The starting design is a 68-residue helical minibinder set against a PH domain-containing protein from Pseudonocardiaceae. All structures and binding outcomes here are computed, not measured.

Target: MRPDLEQRLAVIPRRLRARHGDDARRLDLMLAPDERVRAVTAGPLLGQGNALVVVTDRRILGAGPGWTTSVPYGQLSGVVADRRLVLLSTVTIHAAGRVWALRSPRQAADEFVAAVRQAAGLASPV

Starting design: MSEEEELLQEALEYAKETDEEQAEELEKAIKEGADKVDLFFFALFLLDDNDDSPDDVFDEVFSMTNRL

The predicted pose of the binder on its target:
């Protein structure tokens, strides 16, 4: 497993991280050699089961039970985090006319959203 | 008591062994009728903090979050 993915996975609690081992392996195989991992989070994705989600310098990658997905930033129309409980948020991702709702630890959600905004170049190209 | 409620109460008891303050927050959220996904996912974090909590309880809660 590449070092940047392995380092970022360490923010996920030990047993939860262990349950995403296959997800992490599948996402590692999808990453390009020069693609950098910027943030990671994990949690229930509405209607899709528990997902591991990765922000890279090119796209958002996700893996869960029986599926993987790739959302290049060109398809992204929005990402926000909303608080659910003291320590939990929902990350809502709008891409290609779809809406994804991922439950996430609040701190990881904030870092995820910040990393997406930075990597997607949400600062105007003008 | 439903099977879901029994599982959540079991998780809560293990959470109280390590972090009473966070266990009280989970208990409060249960009483307030919070979303089931939020309750079970919060329980996962609290179980993960307790190394003495059984892996089979963790796995049942994790499975519940996959089904919701």

The binder's third and fourth helices make most of the contact. Phe41, Phe42 and Phe45 cover a largely nonpolar target surface that includes Pro44, Leu85, Leu87, Leu88 and Pro105, while Phe58 and Phe62 lie against the target helix bearing Leu16 and Arg19. Around them, binder aspartates pair with target Arg14, Arg15, Arg19, Arg84 and Arg103. Mutations always refer to the binder, and the starting design is the first running best.

The first design is Phe45→Lys + Leu68→Glu. Phe45 rests on target Pro13, Leu88 and Pro105, and Leu68 grazes target Gly47. Predicted binding decreases sharply. No reliable pose emerges, so new contacts cannot be read, but a charge on that nonpolar patch is a plausible cost.

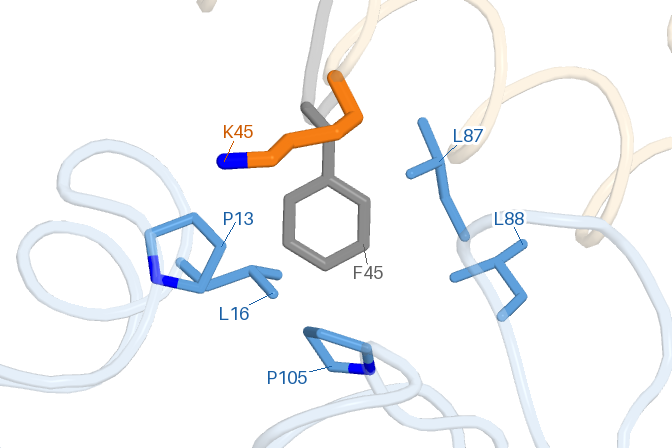
Phe45→Lys near target Pro13, Leu88 and Pro105, with the old side chain gray, the new one orange and target residues blue. In every panel, a dashed line is a polar contact in that particular model; the text follows the consensus of the predictions, so the two can differ.

Phe42→Arg + Asp51→Gln changes a ring lying on target Leu85, Leu87 and Leu88 and an acid paired with target Arg14. The result is a weaker predicted binder than the running best. Arg42 keeps only Leu87, Gln51 finds no stable partner, and binder Asp38 loses its salt bridges. Adding positive charge while removing negative charge probably suits this arginine-rich face poorly.

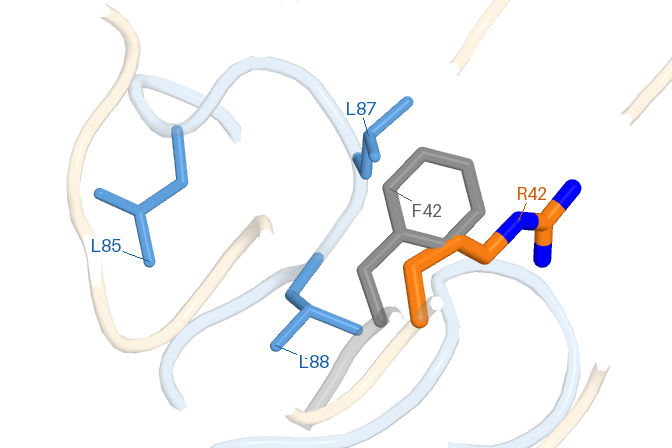
Phe42→Arg beside target Leu85, Leu87 and Leu88.

Glu25→Leu + Phe45→Met replaces the glutamate against target Val86 and, again, the ring on target Pro13, Leu88 and Pro105. If tested, it should come out far behind the running best. The complex cannot be modelled with confidence, which leaves the cause open.

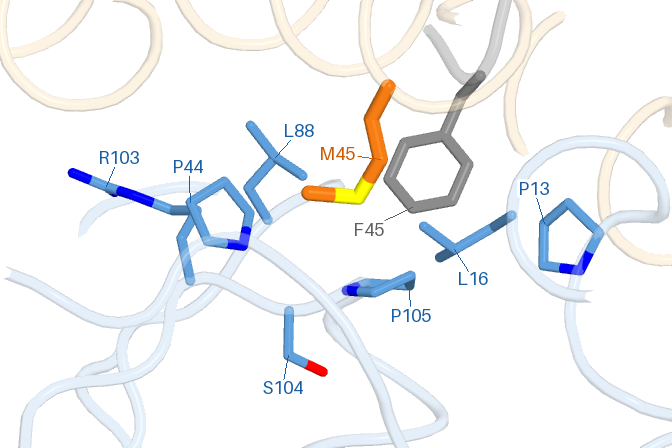
Phe45→Met among target Pro13, Leu88 and Pro105.

In Asp38→Thr + Phe58→Gln, the aspartate bridges target Arg84 and Arg103, and the phenylalanine lies across target Arg15, Leu16 and Arg19. The pair greatly loosens the predicted grip. No dependable pose remains, perhaps because a charged anchor and a nonpolar one go together.

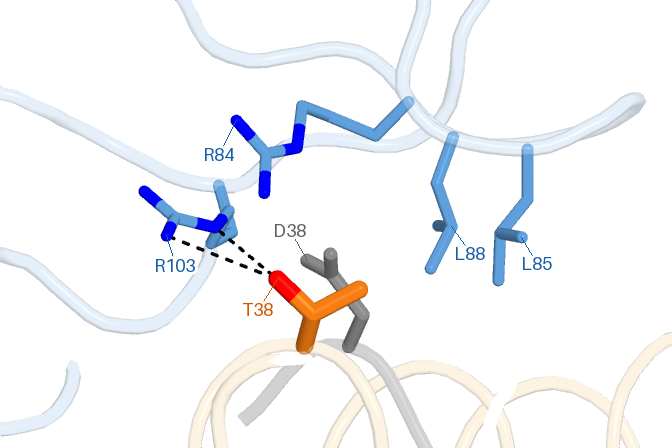
Asp38→Thr near target Arg84, Leu85, Leu88 and Arg103.

Ser53→Ala + Leu68→Phe alters a serine that hydrogen-bonds to target Arg15 through both side chain and backbone, and the terminal leucine near target Gly47. Predicted binding increases, and this becomes the running best. Ala53 keeps the backbone bond, and Phe68 forms a backbone-to-backbone hydrogen bond with Gly47. A better-seated chain end may outweigh the bonds to Arg15 lost from binder positions 47, 48 and 53, though neither mutation is tried alone.

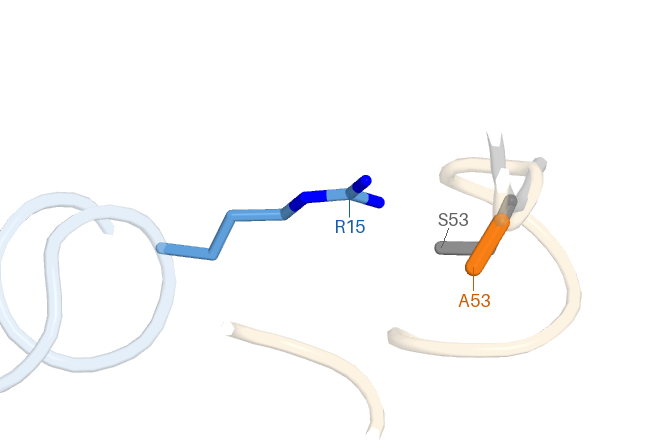
Ser53→Ala beside target Arg15.

Asp38→Leu + Pro54→Lys takes out the acid between target Arg84 and Arg103 and a proline that skims target Arg15. This is a much weaker predicted binder than the running best. The pose is unresolved, but leucine cannot form salt bridges, and the lysine may be repelled by Arg15.

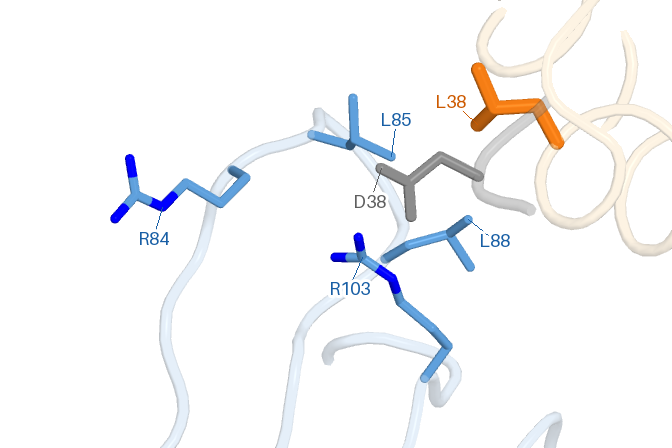
Asp38→Leu near target Arg84, Leu85, Leu88 and Arg103.

Next is Leu44→Phe + Thr65→Asn. Leu44 only brushes target Leu16, while Thr65 touches target Pro44 and hydrogen-bonds to target Asn50. The design is expected to fall far behind the running best. Phe44 reaches target Arg15 and Leu16, but Asn65 lacks the hydrogen bond, and binder Asp48 loses its bond to the Leu16 backbone. The larger ring may crowd this region.

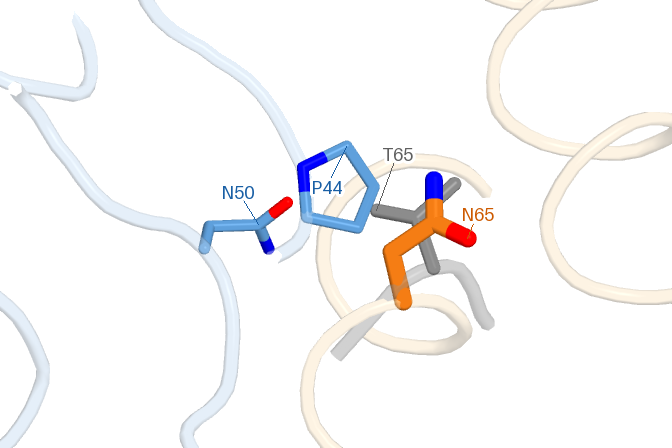
Thr65→Asn beside target Pro44 and Asn50.

Phe42→Leu + Leu44→Asn changes the ring on target Leu85, Leu87 and Leu88 and the leucine at the edge of target Leu16. The modelled grip is essentially unchanged, and the running best stays. Leu42 holds Leu85 and Leu87, and Asn44 contacts Leu16. Position 42 apparently does not need a ring.

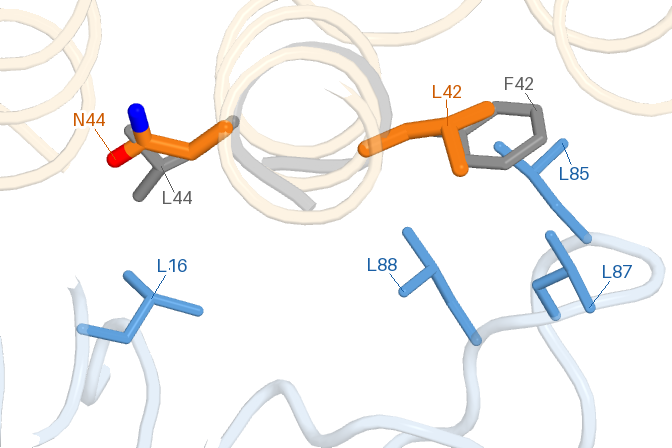
Phe42→Leu + Leu44→Asn with target Leu16, Leu85, Leu87 and Leu88.

Phe42→Ser + Phe58→Tyr alters the same ring over the target's leucines and the one against target Arg15 and Arg19. Predicted binding shows little change, so neither is kept. Ser42 touches only target Val86, while Tyr58 retains both arginines and adds a hydrogen bond to the target Leu16 backbone. That bond, and new contacts from binder Ala29 and Leu46, may offset the lost packing.

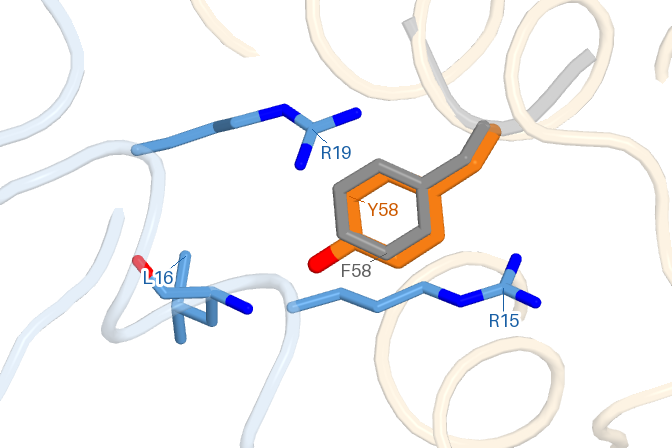
Phe58→Tyr against target Arg15, Leu16 and Arg19.

Phe42→Leu + Phe62→Ala repeats the leucine substitution over target Leu85, Leu87 and Leu88 and trims a ring touching target Leu16, Arg19 and Asn50. It is a weaker predicted binder than the running best. Leu42 retains all three leucines, but Ala62 reaches only Arg19. Since Leu42 is tolerated alongside Asn44, the missing ring at 62 is the likelier cause.

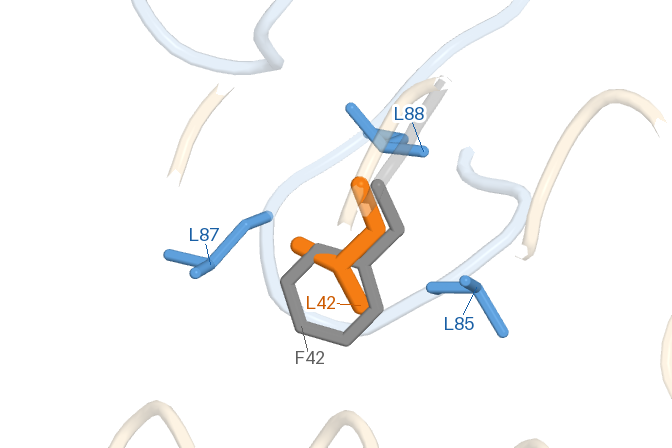
Phe42→Leu beside target Leu85, Leu87 and Leu88.

In Gln22→Phe + Val37→Ile, the glutamine lies on target Leu87 and the valine on target Pro44 and Arg103. The design should come out level with the running best, and is not carried forward. Phe22 adds target Val86 and Ile37 keeps the valine's partners, but binder Asp35 loses its salt bridge to Arg103, possibly cancelling any gain.

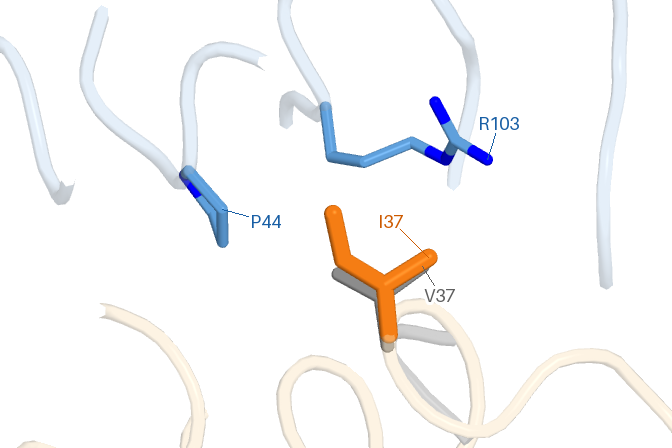
Val37→Ile against target Pro44 and Arg103.

Asp38→Glu + Phe62→Glu lengthens the acid pairing with target Arg84 and Arg103 and replaces the ring on target Leu16, Arg19 and Asn50. The predicted grip loosens greatly. Glu38 leaves both arginines for the backbone of target Val86, Leu87 and Leu88, and Glu62 forms a salt bridge with Arg19 but gives up its other partners. Negative charge alone seems insufficient when reach and packing change.

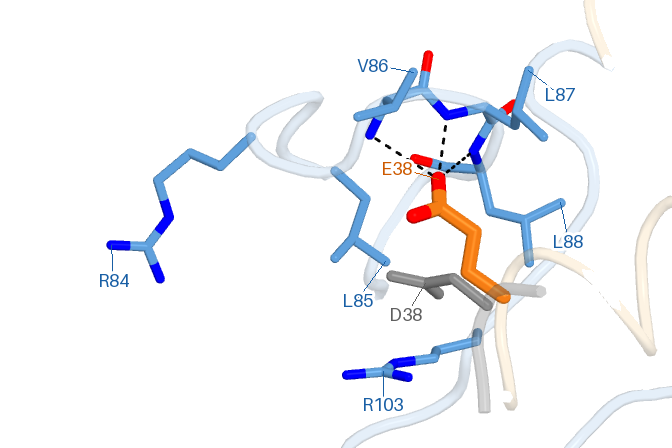
Asp38→Glu among target Arg84, Val86, Leu87, Leu88 and Arg103.

Phe42→Tyr + Phe45→Leu changes neighboring rings, the first on target Leu85, Leu87 and Leu88, the second now on target Pro13, Leu87 and Pro105. Predicted binding rises, making this the running best. Tyr42 keeps all three leucines, while Leu45 touches only Pro105. Binder Asp55 gains a salt bridge with target Arg19, and binder Phe62 a backbone hydrogen bond to target Asn50. The binder may settle more favorably overall, but the contacts do not single out either mutation.

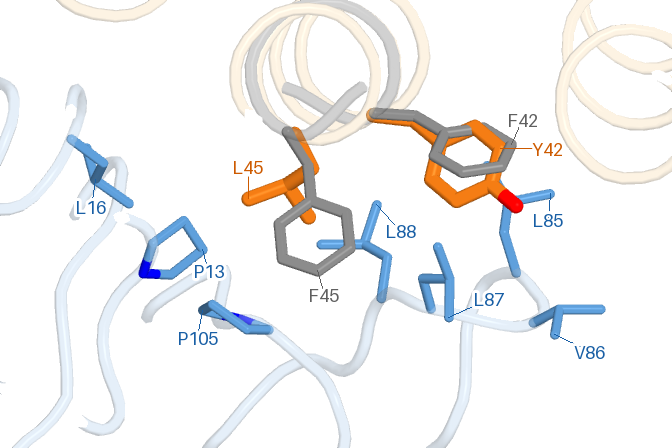
Phe42→Tyr + Phe45→Leu with target Pro13, Leu85, Leu87, Leu88 and Pro105.

Asp38→Gly + Phe58→Met removes the side chain bridging target Arg84 and Arg103 and swaps the ring on target Arg15, Leu16 and Arg19. This is a weaker predicted binder than the running best. Gly38 hardly meets the target, and Met58 keeps only Arg15. The lost salt bridges and reduced packing could both contribute.

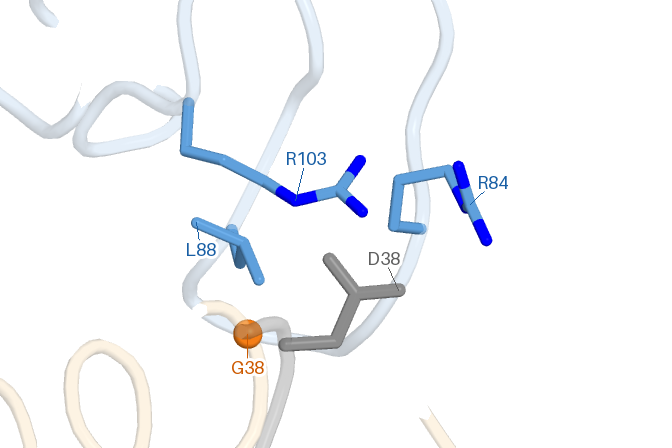
Asp38→Gly near target Arg84, Leu88 and Arg103.

Asn50→Trp + Ala53→Asp alters two binder loop residues, one just grazing target Arg15 and the other bonded to it through the backbone. The design is expected to finish far behind the running best. The binder adopts a different pose, with Trp50 on target Pro44 and Asp53 without a lasting contact. The original seating may not accommodate so much change in this loop.

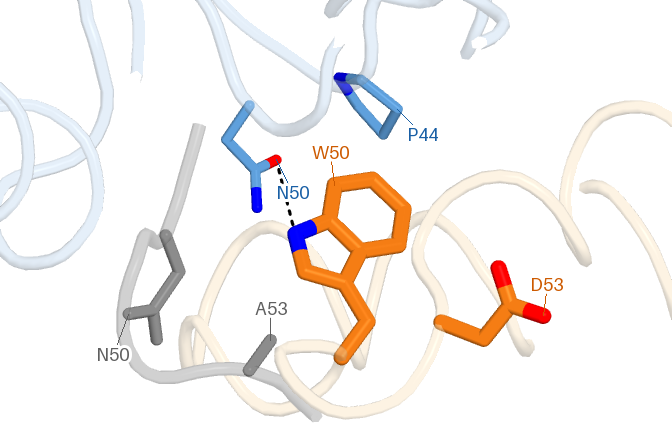
Asn50→Trp + Ala53→Asp with target Pro44 and Asn50, the old binder laid onto the new pose.

In Glu25→Met + Asp48→Gln, the glutamate hydrogen-bonds to the backbone of target Val86, and the aspartate to that of target Arg14, Arg15 and Leu16. The pair loosens the modelled grip considerably. Met25 touches Val86 without the bond, and Gln48 loses the bond to Arg14. A short carboxylate probably suits this run of backbone amides better than a longer, neutral side chain, though two acids are lost at once.

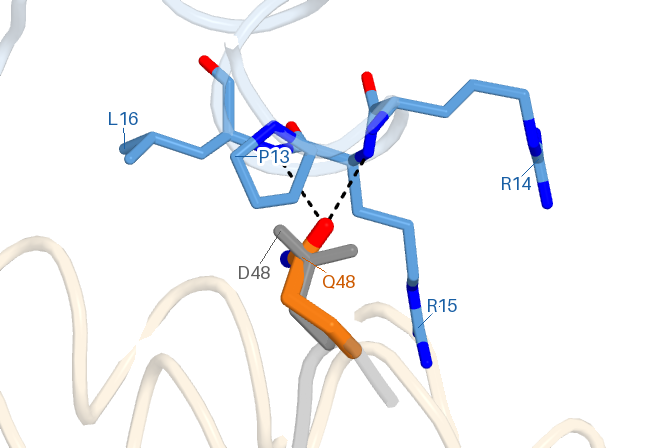
Asp48→Gln beside target Pro13, Arg14, Arg15 and Leu16.

Leu44→His + Phe68→Leu changes the leucine skirting target Leu16 and reverts the residue whose backbone bonds to target Gly47. Predicted binding drops steeply. His44 contacts target Arg15 and Leu16, Leu68 has no consistent partner, and binder Ala53 loses its bond to Arg15. A ring at 44 may again crowd the site, and the released chain end may add to the cost.

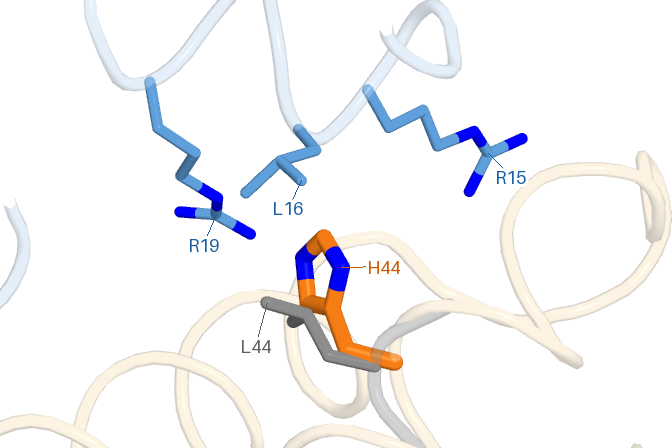
Leu44→His near target Arg15, Leu16 and Arg19.

Val37→Trp + Thr65→Val replaces the valine on target Pro44 and Arg103 and the threonine that touches Pro44 and hydrogen-bonds to target Asn50. It is a weaker predicted binder than the running best. Trp37 extends to target Leu45 and Leu46, but Val65 cannot make the hydrogen bond, and binder Asp35 loses its salt bridge to target Arg84. The extra packing seems not to repay these polar losses.

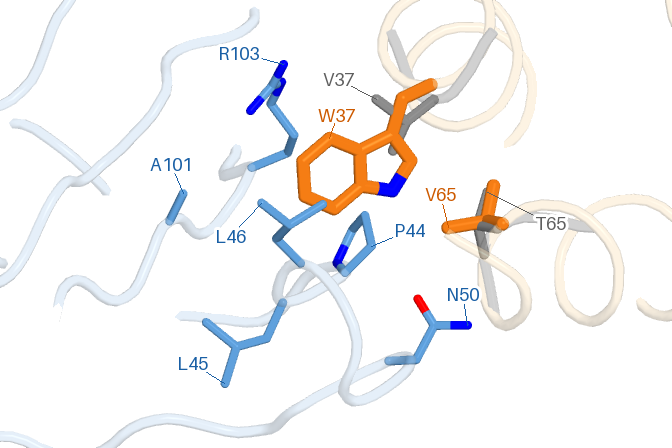
Val37→Trp + Thr65→Val with target Pro44, Leu45, Leu46, Asn50 and Arg103.

The best design overall carries Phe42→Tyr + Phe45→Leu + Ser53→Ala + Leu68→Phe. It is predicted to bind far better than the starting design, with a confidently modelled interface.

Final design: MSEEEELLQEALEYAKETDEEQAEELEKAIKEGADKVDLFFYALLLLDDNDDAPDDVFDEVFSMTNRF

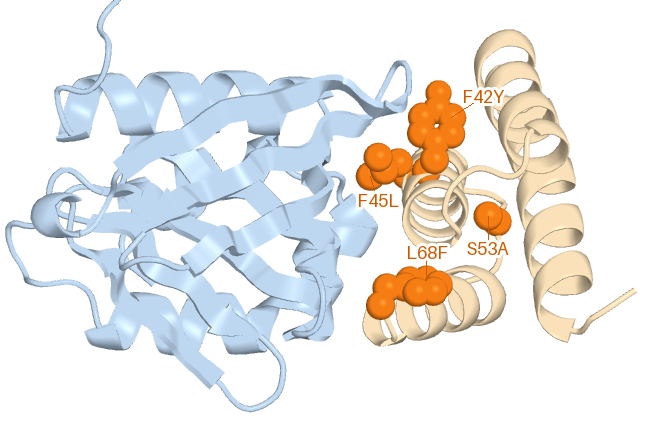
The whole final complex, with the target pale blue, the binder pale orange and side chains that differ from the start as orange spheres.

Because the mutations come in pairs, lessons for single positions are inferences. The predictions favor a nonpolar center ringed by precisely placed acids. On the binder, that center is Phe41, which is never varied and touches target Leu16, Pro44, Leu88 and Pro105, together with aromatic rings at 58 and 62 against the target's Leu16 and Arg19. Position 42 is more forgiving, with tyrosine in the best design, and 45 accepts leucine beside it.

At the rim, the predictions favor binder Asp38 between target Arg84 and Arg103, Asp48 against the target backbone from Arg14 to Leu16, and Glu25 at target Val86, supported by aspartates at 35, 51, 55 and 59. They also favor keeping binder Thr65 bonded to target Asn50, along with the Ala53 and Phe68 pairing. They disfavor designs that replace Asp38, even with glutamate, bring positive charge to the interface, put a ring at 44, strip the ring from 58 or 62, or add bulk to the loop at 50.